A minibinder for an OB-fold protein from Methanohalobium

The surface this binder covers is a patch of beta strands and adjoining loops, where small and aromatic side chains lie among polar and charged ones. It belongs to a Methanohalobium nucleic acid binding OB-fold protein of the tRNA/helicase type.

Target sequence: MAFSLALISYSLFSIDDESGYVVGNVTAVNEKGDKFAVTIEDAEGYYEDEIGNQAGFGVENFTIVETEIVMGKKLKVTYTEIDGKVSAIRIEKYGN

Starting binder, 80 residues: ELKRKEIIKNLVREIYPGEPDVRLRVDENGDKYLRISVGDEIIYIPVPNDVEADEDGEDLNLSEEDLAKVIAIVRFFLLN

The two are predicted to dock like this:
């Protein structure tokens, strides 16, 4: 039993599925703190053709949060997209 | 001539359980935001400071662009 659980956990950790990044100002948060949105100023990957639109992200247990997610703050969000679900991998301050 | 608040509420009713509440609020710095609550979700969305609610609190003078942003944000938070 422990062998099977370790294999499953190991498999999940070994998948690196970084889909890109977004730079933008925070334009929405929720009370739970598990989701936020930004207006896209610069992007690579999944959001690369969406400058000016809203990018939404989930904040997960694996998300590295290096700065506060507050309305109006400019962030760089590195993210993964799996089956339409977009989750932040790393959230860092962008510029001043 | 459907009011902007009702457009937002109707979207919410289509995609999430509960009765939506949409309010225009002002923070401690004087900056305006929408507070949209439904079921277990509460969403905060900044809006321009020239946005006002009507006398009844039932209409908001959101631009088409701002309404589209709010709709996109609401869909993300409630469908994910």
């Amino acid at each position: 039993m422990a062998f099977s659980l370790a294999l499953i956990s190991y498999s999940l950790f070994s998948i690196d599925d970084e889909s890109g990044y977004v730079v933008g100002n925070v334009t929405a948060v929720n009370e739970k703190g598990d989701k936020f949105a930004v207006t896209i100023e610069d992007a690579e990957g999944y959001y690369e053709d969406e400058i000016g639109n809203q990018a939404g992200f989930g904040v997960e247990n694996f998300t590295i949060v290096e700065t506060e997610i507050v309305m109006g703050k400019k962030l760089k969000v590195t993210y993964t997209e799996i089956d339409g679900k977009v989750s932040a991998i790393r959230i860092e301050k962008y510029g001043n | 001539e459907l009011k902007r608040k009702e457009i937002i509420k109707n979207l919410v009713r289509e995609i999430y359980p509960g009765e939506p509440d949409v309010r225009l609020r002002v923070d401690e710095n004087g900056d305006k935001y929408l507070r949209i609550s439904v079921g277990d979700e509460i969403i905060y969305i900044p809006v321009p400071n020239d946005v006002e609610a009507d006398e009844d609190g039932e209409d908001l003078n959101l631009s088409e662009e701002d309404l589209a942003k709010v709709i996109a944000i609401v869909r993300f938070f409630l469908l994910n």

The binder's third strand pairs with the target backbone at Val29 and Glu31, while its second helix lies across target residues including Ala28, Lys35, Gln54 and Phe57. All structures and binding changes here are computed predictions, not laboratory measurements. Each design adds mutations to the baseline, the best binder so far, and they are carried forward only if they improve on it.

1. Q: Binder Ile42 pairs its backbone with target Glu31 and rests against it, while binder Ile73 touches target Ala28 and Gln54. What do I42N and I73T do? A: The design is expected to be a much weaker binder. Asn42 keeps the pairing and adds a hydrogen bond to target Glu31, Thr73 hydrogen bonds to target Gln54, and binder Glu41 gains a salt bridge to target Lys32. These polar gains apparently cannot replace the lost nonpolar packing on target Ala28.

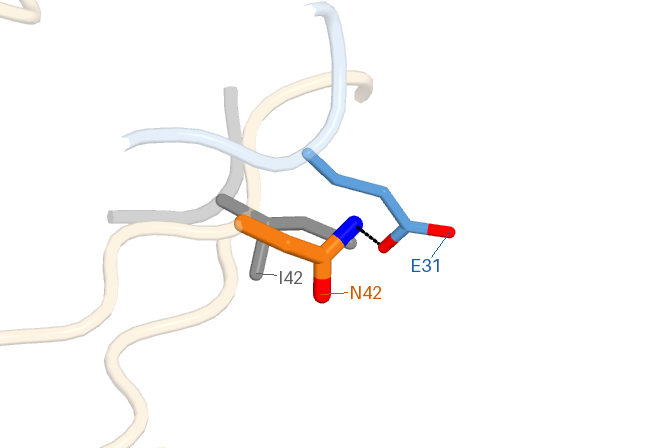
I42N beside target Glu31, with the old side chain gray, the new one orange and the target blue. Dashes in these pictures mark polar contacts in a single prediction; the text counts only contacts that most of the models share.

2. Q: Binder Phe77 lies against target Ala28, Val29, Asn30, Lys35 and Phe36, next to the patch under binder Ile73. What if F77K accompanies I73T? A: The pair is predicted to be strongly deleterious. No reliable bound arrangement emerges. Making both hydrophobic helix residues polar, with a positive charge near target Lys35, plausibly undermines the helix's fit.

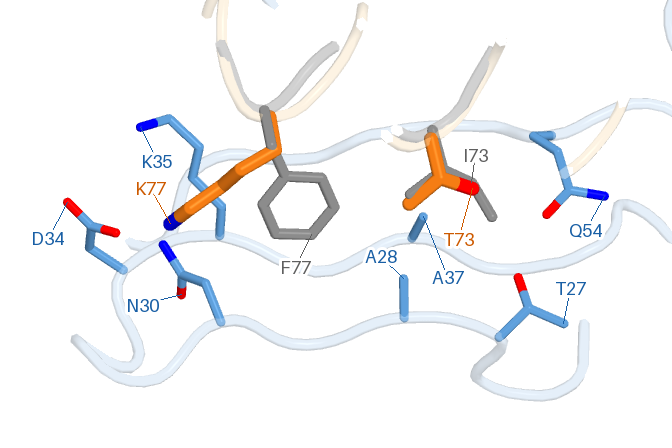
F77K and I73T overlaid on the baseline pose, near target Ala28, Asn30, Lys35 and Gln54.

3. Q: Binder Tyr44 pairs with target Val29, touches target Asn30 and Met71, and hydrogen bonds to target Glu31. What happens when Y44F removes its hydroxyl and F77Y adds one to the ring over target Ala28 and Phe36? A: Much weaker binding is expected. The binder cannot be placed with confidence. One possibility is that the site around binder position 77 cannot accommodate a hydroxyl, though this design alone does not separate the mutations.

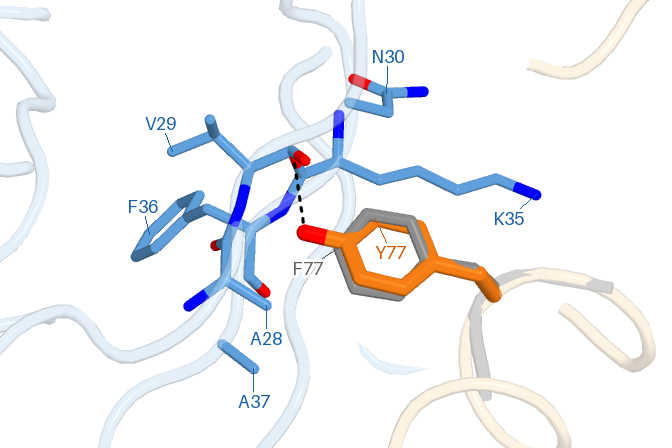
F77Y among target Ala28, Val29, Asn30, Lys35, Phe36 and Ala37.

4. Q: Binder Ile43 only grazes target Val29 and Asn30, whereas binder Phe77 presses against both. How do I43R and F77M fare? A: They are predicted to be highly deleterious, and the bound position becomes uncertain. Flexible methionine may be a poor substitute for a flat ring, or arginine may disturb the binder's strand.

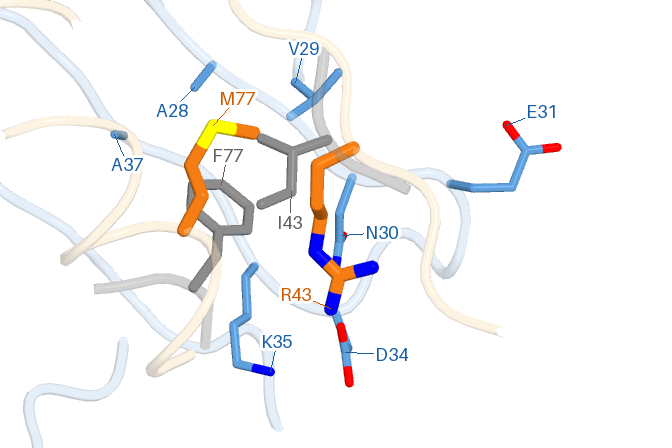
F77M and I43R overlaid on the baseline pose, near target Val29, Asn30, Glu31 and Lys35.

5. Q: Binder Ile15, in the first helix, has no lasting target contact, and binder Ile42 leans on target Glu31. What follows from I15K with I42A? A: This is expected to be a far weaker binder. Ala42 keeps the backbone pairing and binder Arg35 gains a salt bridge to target Glu31, but binder Glu41 loses its bonds to target Asn30 and Lys35. Lysine at position 15 might unsettle the binder's own hydrophobic packing.

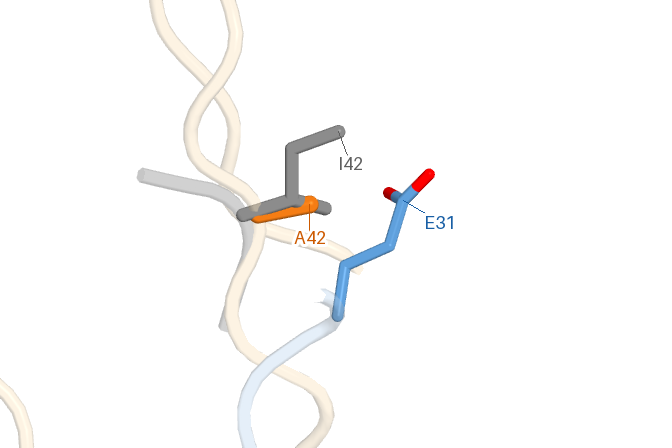
I42A next to target Glu31.

6. Q: Binder Glu41 hydrogen bonds to target Asn30 and forms a salt bridge with target Lys35, but sits near the target's negative Asp34. Binder Ile45 skims target Thr27, Ala28 and Met71. What about E41R with I45V? A: The predicted effect is strongly deleterious. There is no dependable model of the contacts, but a long, positive side chain may be repelled by target Lys32 and Lys35. The smaller valine could also contribute.

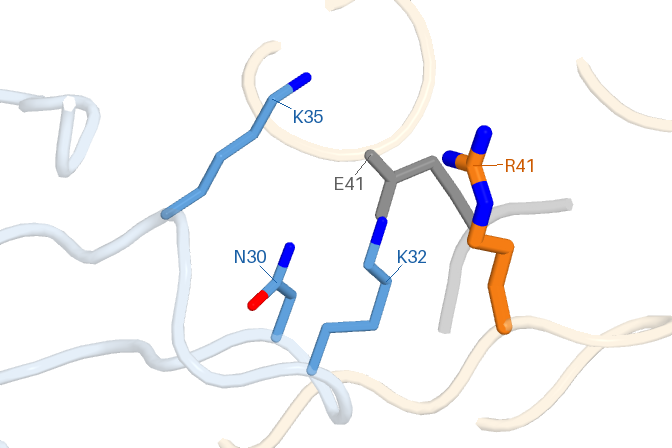
E41R with target Asn30, Lys32 and Lys35.

7. Q: Neither Val12, in the binder's first helix, nor Gly18, in a binder loop, consistently touches the target. Do V12I and G18E matter? A: Together they are predicted to be neutral, so the baseline stays. Binder Glu41 now rests against target Asn30, moves away from target Asp34 and loses its salt bridge to target Lys35, which suggests that this bridge is dispensable.

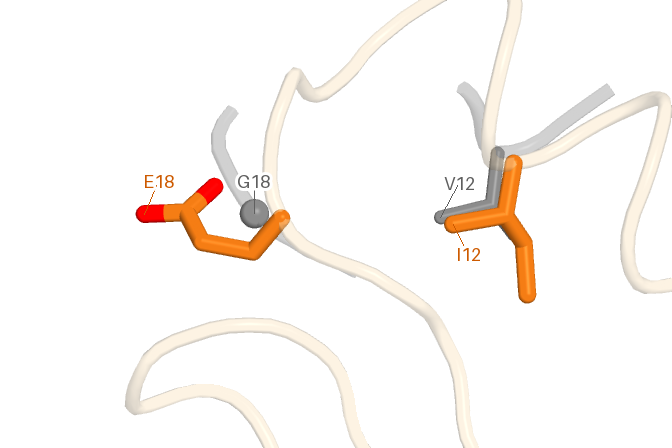
V12I and G18E, with no target residue close enough to draw.

8. Q: Binder Ile43 brushes target Val29 and Asn30, and the binder's terminal Asn80 brushes target Lys35 and Gly84. What do I43V and N80Q bring? A: The design is expected to be a weaker binder. Val43 keeps its light contacts, Gln80 has no persistent ones, and binder Glu41 loses its bridge to target Lys35. Since design 7 tolerates that loss, the contacts offer no clear explanation.

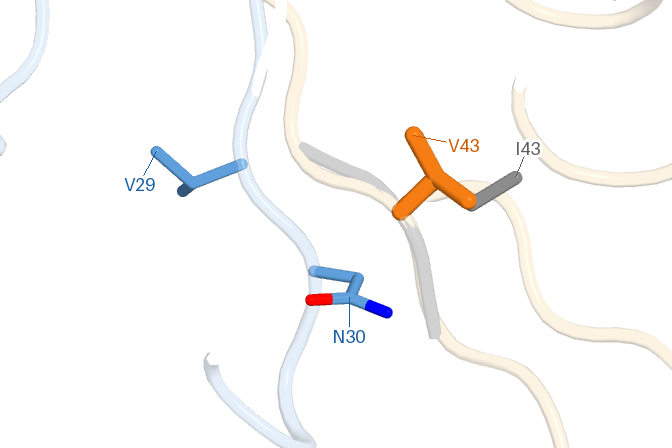
I43V beside target Val29 and Asn30.

9. Q: What if I42A, which shortens the side chain lying on target Glu31, is paired with V12I, away from the interface? A: The combination is predicted to be neutral and is not kept. Ala42 preserves the backbone pairing, and binder Arg35 again reaches target Glu31. Position 42 seems to contribute mainly through its backbone, making I15K the likelier culprit in design 5.

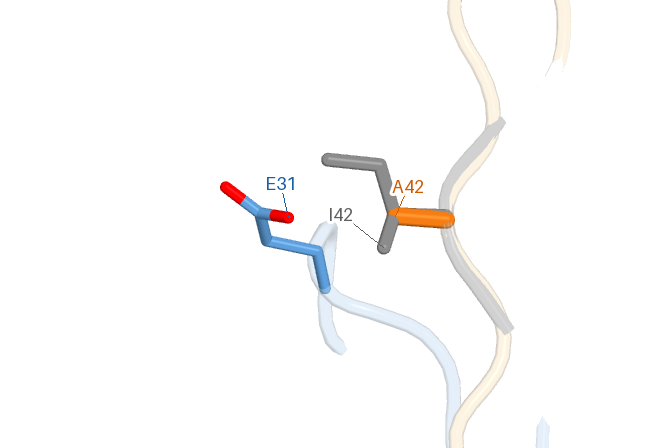
I42A against target Glu31.

10. Q: In the binder's second helix, Lys69 scarcely reaches target Thr39 and Gln54, while Phe76 covers target Lys35, Gly56 and Phe57. How do K69M and F76W fare? A: The design is expected to be a stronger binder and becomes the baseline. Met69 settles against target Gln54, and Trp76 covers the same residues as the old ring. Target Gly56 has no side chain, so it probably leaves room for a broader ring, although either mutation could supply the gain.

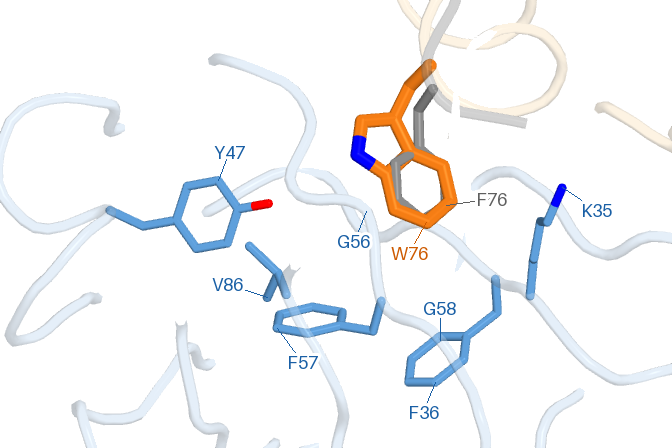
F76W with target residues including Lys35, Gly56, Phe57 and Val86.

11. Q: Binder Trp76 now spans target Lys35, Gly56 and Phe57, and binder Ile45 still skims target Thr27, Ala28 and Met71. What do I45V and W76N do? A: They are predicted to be deleterious. Val45 touches as lightly as before, but Asn76 abandons the ring's patch for target Gln54, hydrogen bonding to its backbone. Binder Met69 loses target Gln54, and binder Glu41 its salt bridge. The new hydrogen bond probably cannot make up for the missing aromatic surface.

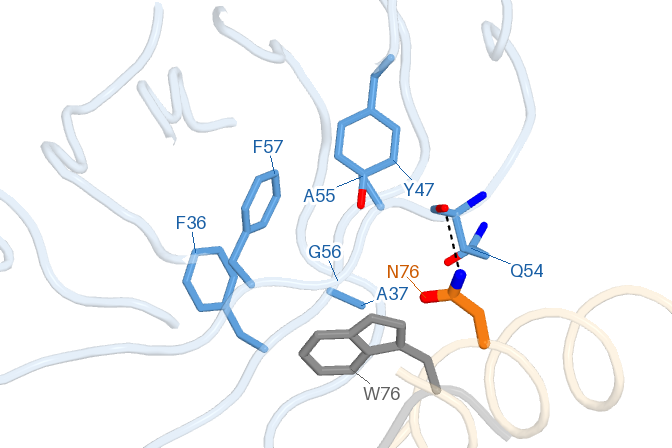
W76N with target residues including Gln54, Ala55, Gly56 and Phe57.

12. Q: Binder Ile42 and Tyr44 both touch target Glu31, the tyrosine also through a hydrogen bond. What is the effect of I42T with Y44F? A: Binding is expected to be about the same, leaving the baseline in place. Both backbone pairings survive, and Thr42 gains a hydrogen bond to target Glu31 as Phe44 loses one. The tyrosine hydroxyl looks either unnecessary or replaceable, which casts suspicion on F77Y in design 3.

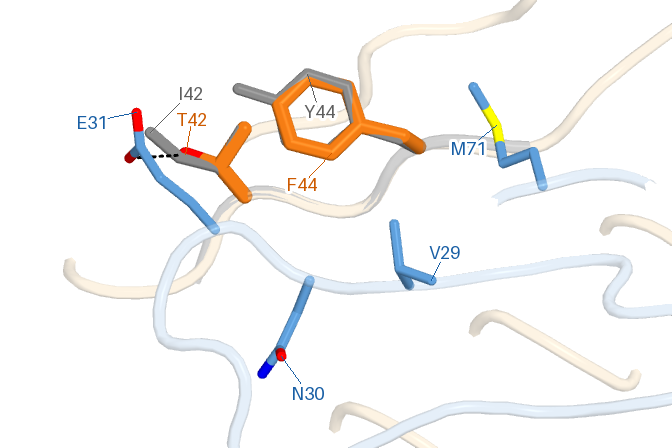
Y44F and I42T along target Val29, Asn30, Glu31 and Met71.

13. Q: Binder Pro46, in the third strand, sits against target Thr27 and Met71. Binder Ile71, in the second helix, has no regular target contact. What comes of P46S and I71L? A: The pair is predicted to be beneficial and joins K69M and F76W in the baseline. Ser46 touches target Thr27 and forms a backbone hydrogen bond with it, though it gives up target Met71, and binder Ile73 loses a contact with target Thr27. Proline has no backbone NH to donate, so replacing it likely helps by extending the strand pairing. A contribution from I71L cannot be excluded.

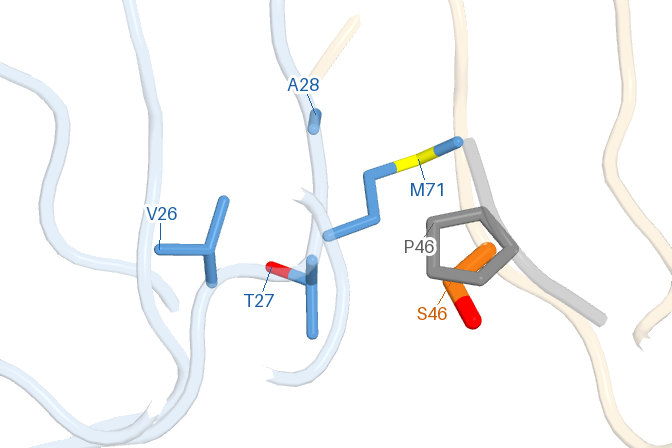
P46S near target Val26, Thr27, Ala28 and Met71.

14. Q: Binder Glu41 bonds to target Asn30 and Lys35, and binder Met69 lies on target Gln54. How do E41D and M69R compare? A: They are predicted to be neutral and are not carried forward. Asp41 loses the salt bridge but keeps target Asn30 and hydrogen bonds to the target backbone at Glu31 and Lys32. Arg69 still lies on target Gln54, while binder Ser46 loses its packing against target Thr27. Gains and losses seem to balance.

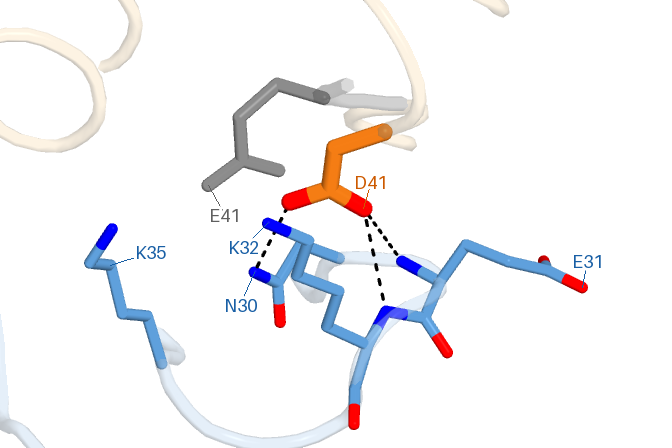
E41D beside target Asn30, Glu31, Lys32 and Lys35.

15. Q: Asp21 and Arg25, in the binder's first strand, make no sustained target contact. Do D21V and R25K change anything? A: Predicted binding stays about level, and the baseline is retained. Neither new residue engages the target, which probably explains the indifference.

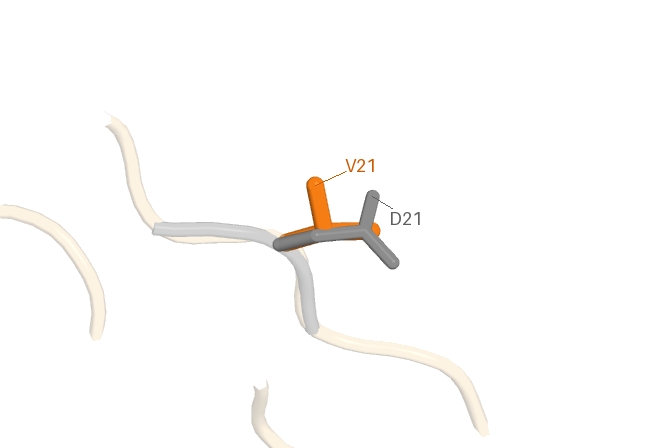
D21V, with no target residue near enough to show.

16. Q: With Ser46 now in the binder's strand, Ile42 and Tyr44 still meet target Glu31. What do I42T and Y44F do in this setting? A: Again they are predicted to be neutral and are left out. The hydrogen bond to target Glu31 passes from binder position 44 to 42, and Phe44 keeps the ring's packing. Backbone pairing and packing appear to matter more than which residue supplies that bond.

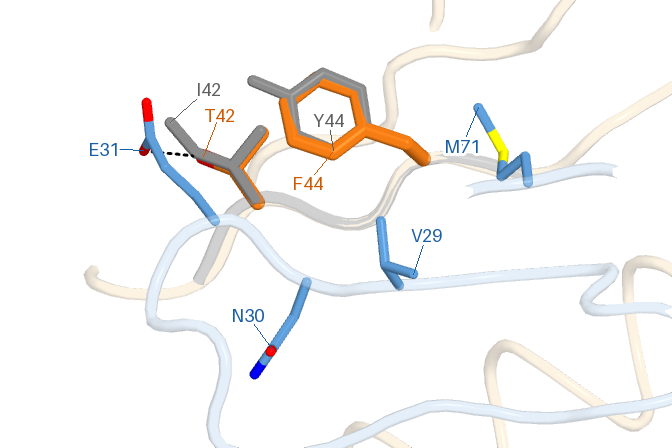
Y44F and I42T facing target Val29, Asn30, Glu31 and Met71.

17. Q: Binder Glu41 makes polar contacts with target Asn30 and Lys35, and binder Ile43 lightly meets target Val29 and Asn30. What happens with E41W and I43Y? A: The design is expected to be a weaker binder. Trp41 merely grazes target Lys32, and Tyr43 rests on target Asn30 while binder Tyr44 loses that contact. Unlike aspartate, tryptophan forms no replacement hydrogen bonds here, suggesting that bulk suits this polar corner poorly.

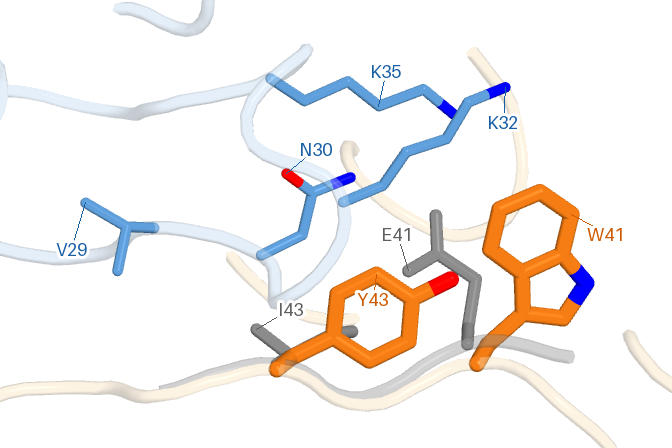
E41W and I43Y near target Val29, Asn30, Lys32 and Lys35.

The best overall is design 13, carrying P46S, K69M, I71L and F76W. Its interface is confidently modelled, and it is expected to be a much stronger binder than the starting design. In this complex, binder Tyr33 also touches target Met71, and binder Phe77 and Asn80 make backbone hydrogen bonds to target Lys35.

Final sequence: ELKRKEIIKNLVREIYPGEPDVRLRVDENGDKYLRISVGDEIIYISVPNDVEADEDGEDLNLSEEDLAMVLAIVRWFLLN

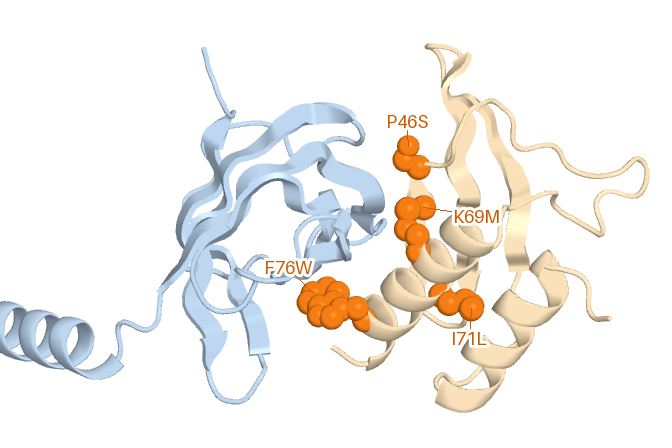
The whole final complex, with the target pale blue, the binder pale orange and side chains that differ from the start as orange spheres.

Against this target, the predictions favor a binder strand whose positions 42, 44 and 46 pair with the backbone of target Glu31, Val29 and Thr27. Binder position 42 can accept alanine or threonine, position 44 packs with either tyrosine or phenylalanine, and position 46 appears to prefer a residue with a backbone NH. At binder position 41, they favor an acidic side chain that hydrogen bonds to target Asn30.

On the binder's helix, the predictions favor hydrophobic coverage: Phe77 over target Ala28 to Asn30 and Lys35 to Ala37, Ile73 on target Ala28 and Gln54, and a large ring such as Trp76 over target Gly56 and Phe57. Methionine or arginine at binder position 69 can lie along target Gln54. The predictions argue against replacing binder Phe77, putting small polar residues at 73 or 76, using arginine or tryptophan at 41, or introducing lysine at 15. Because every design changes a pair of residues, these preferences for single positions remain inferences.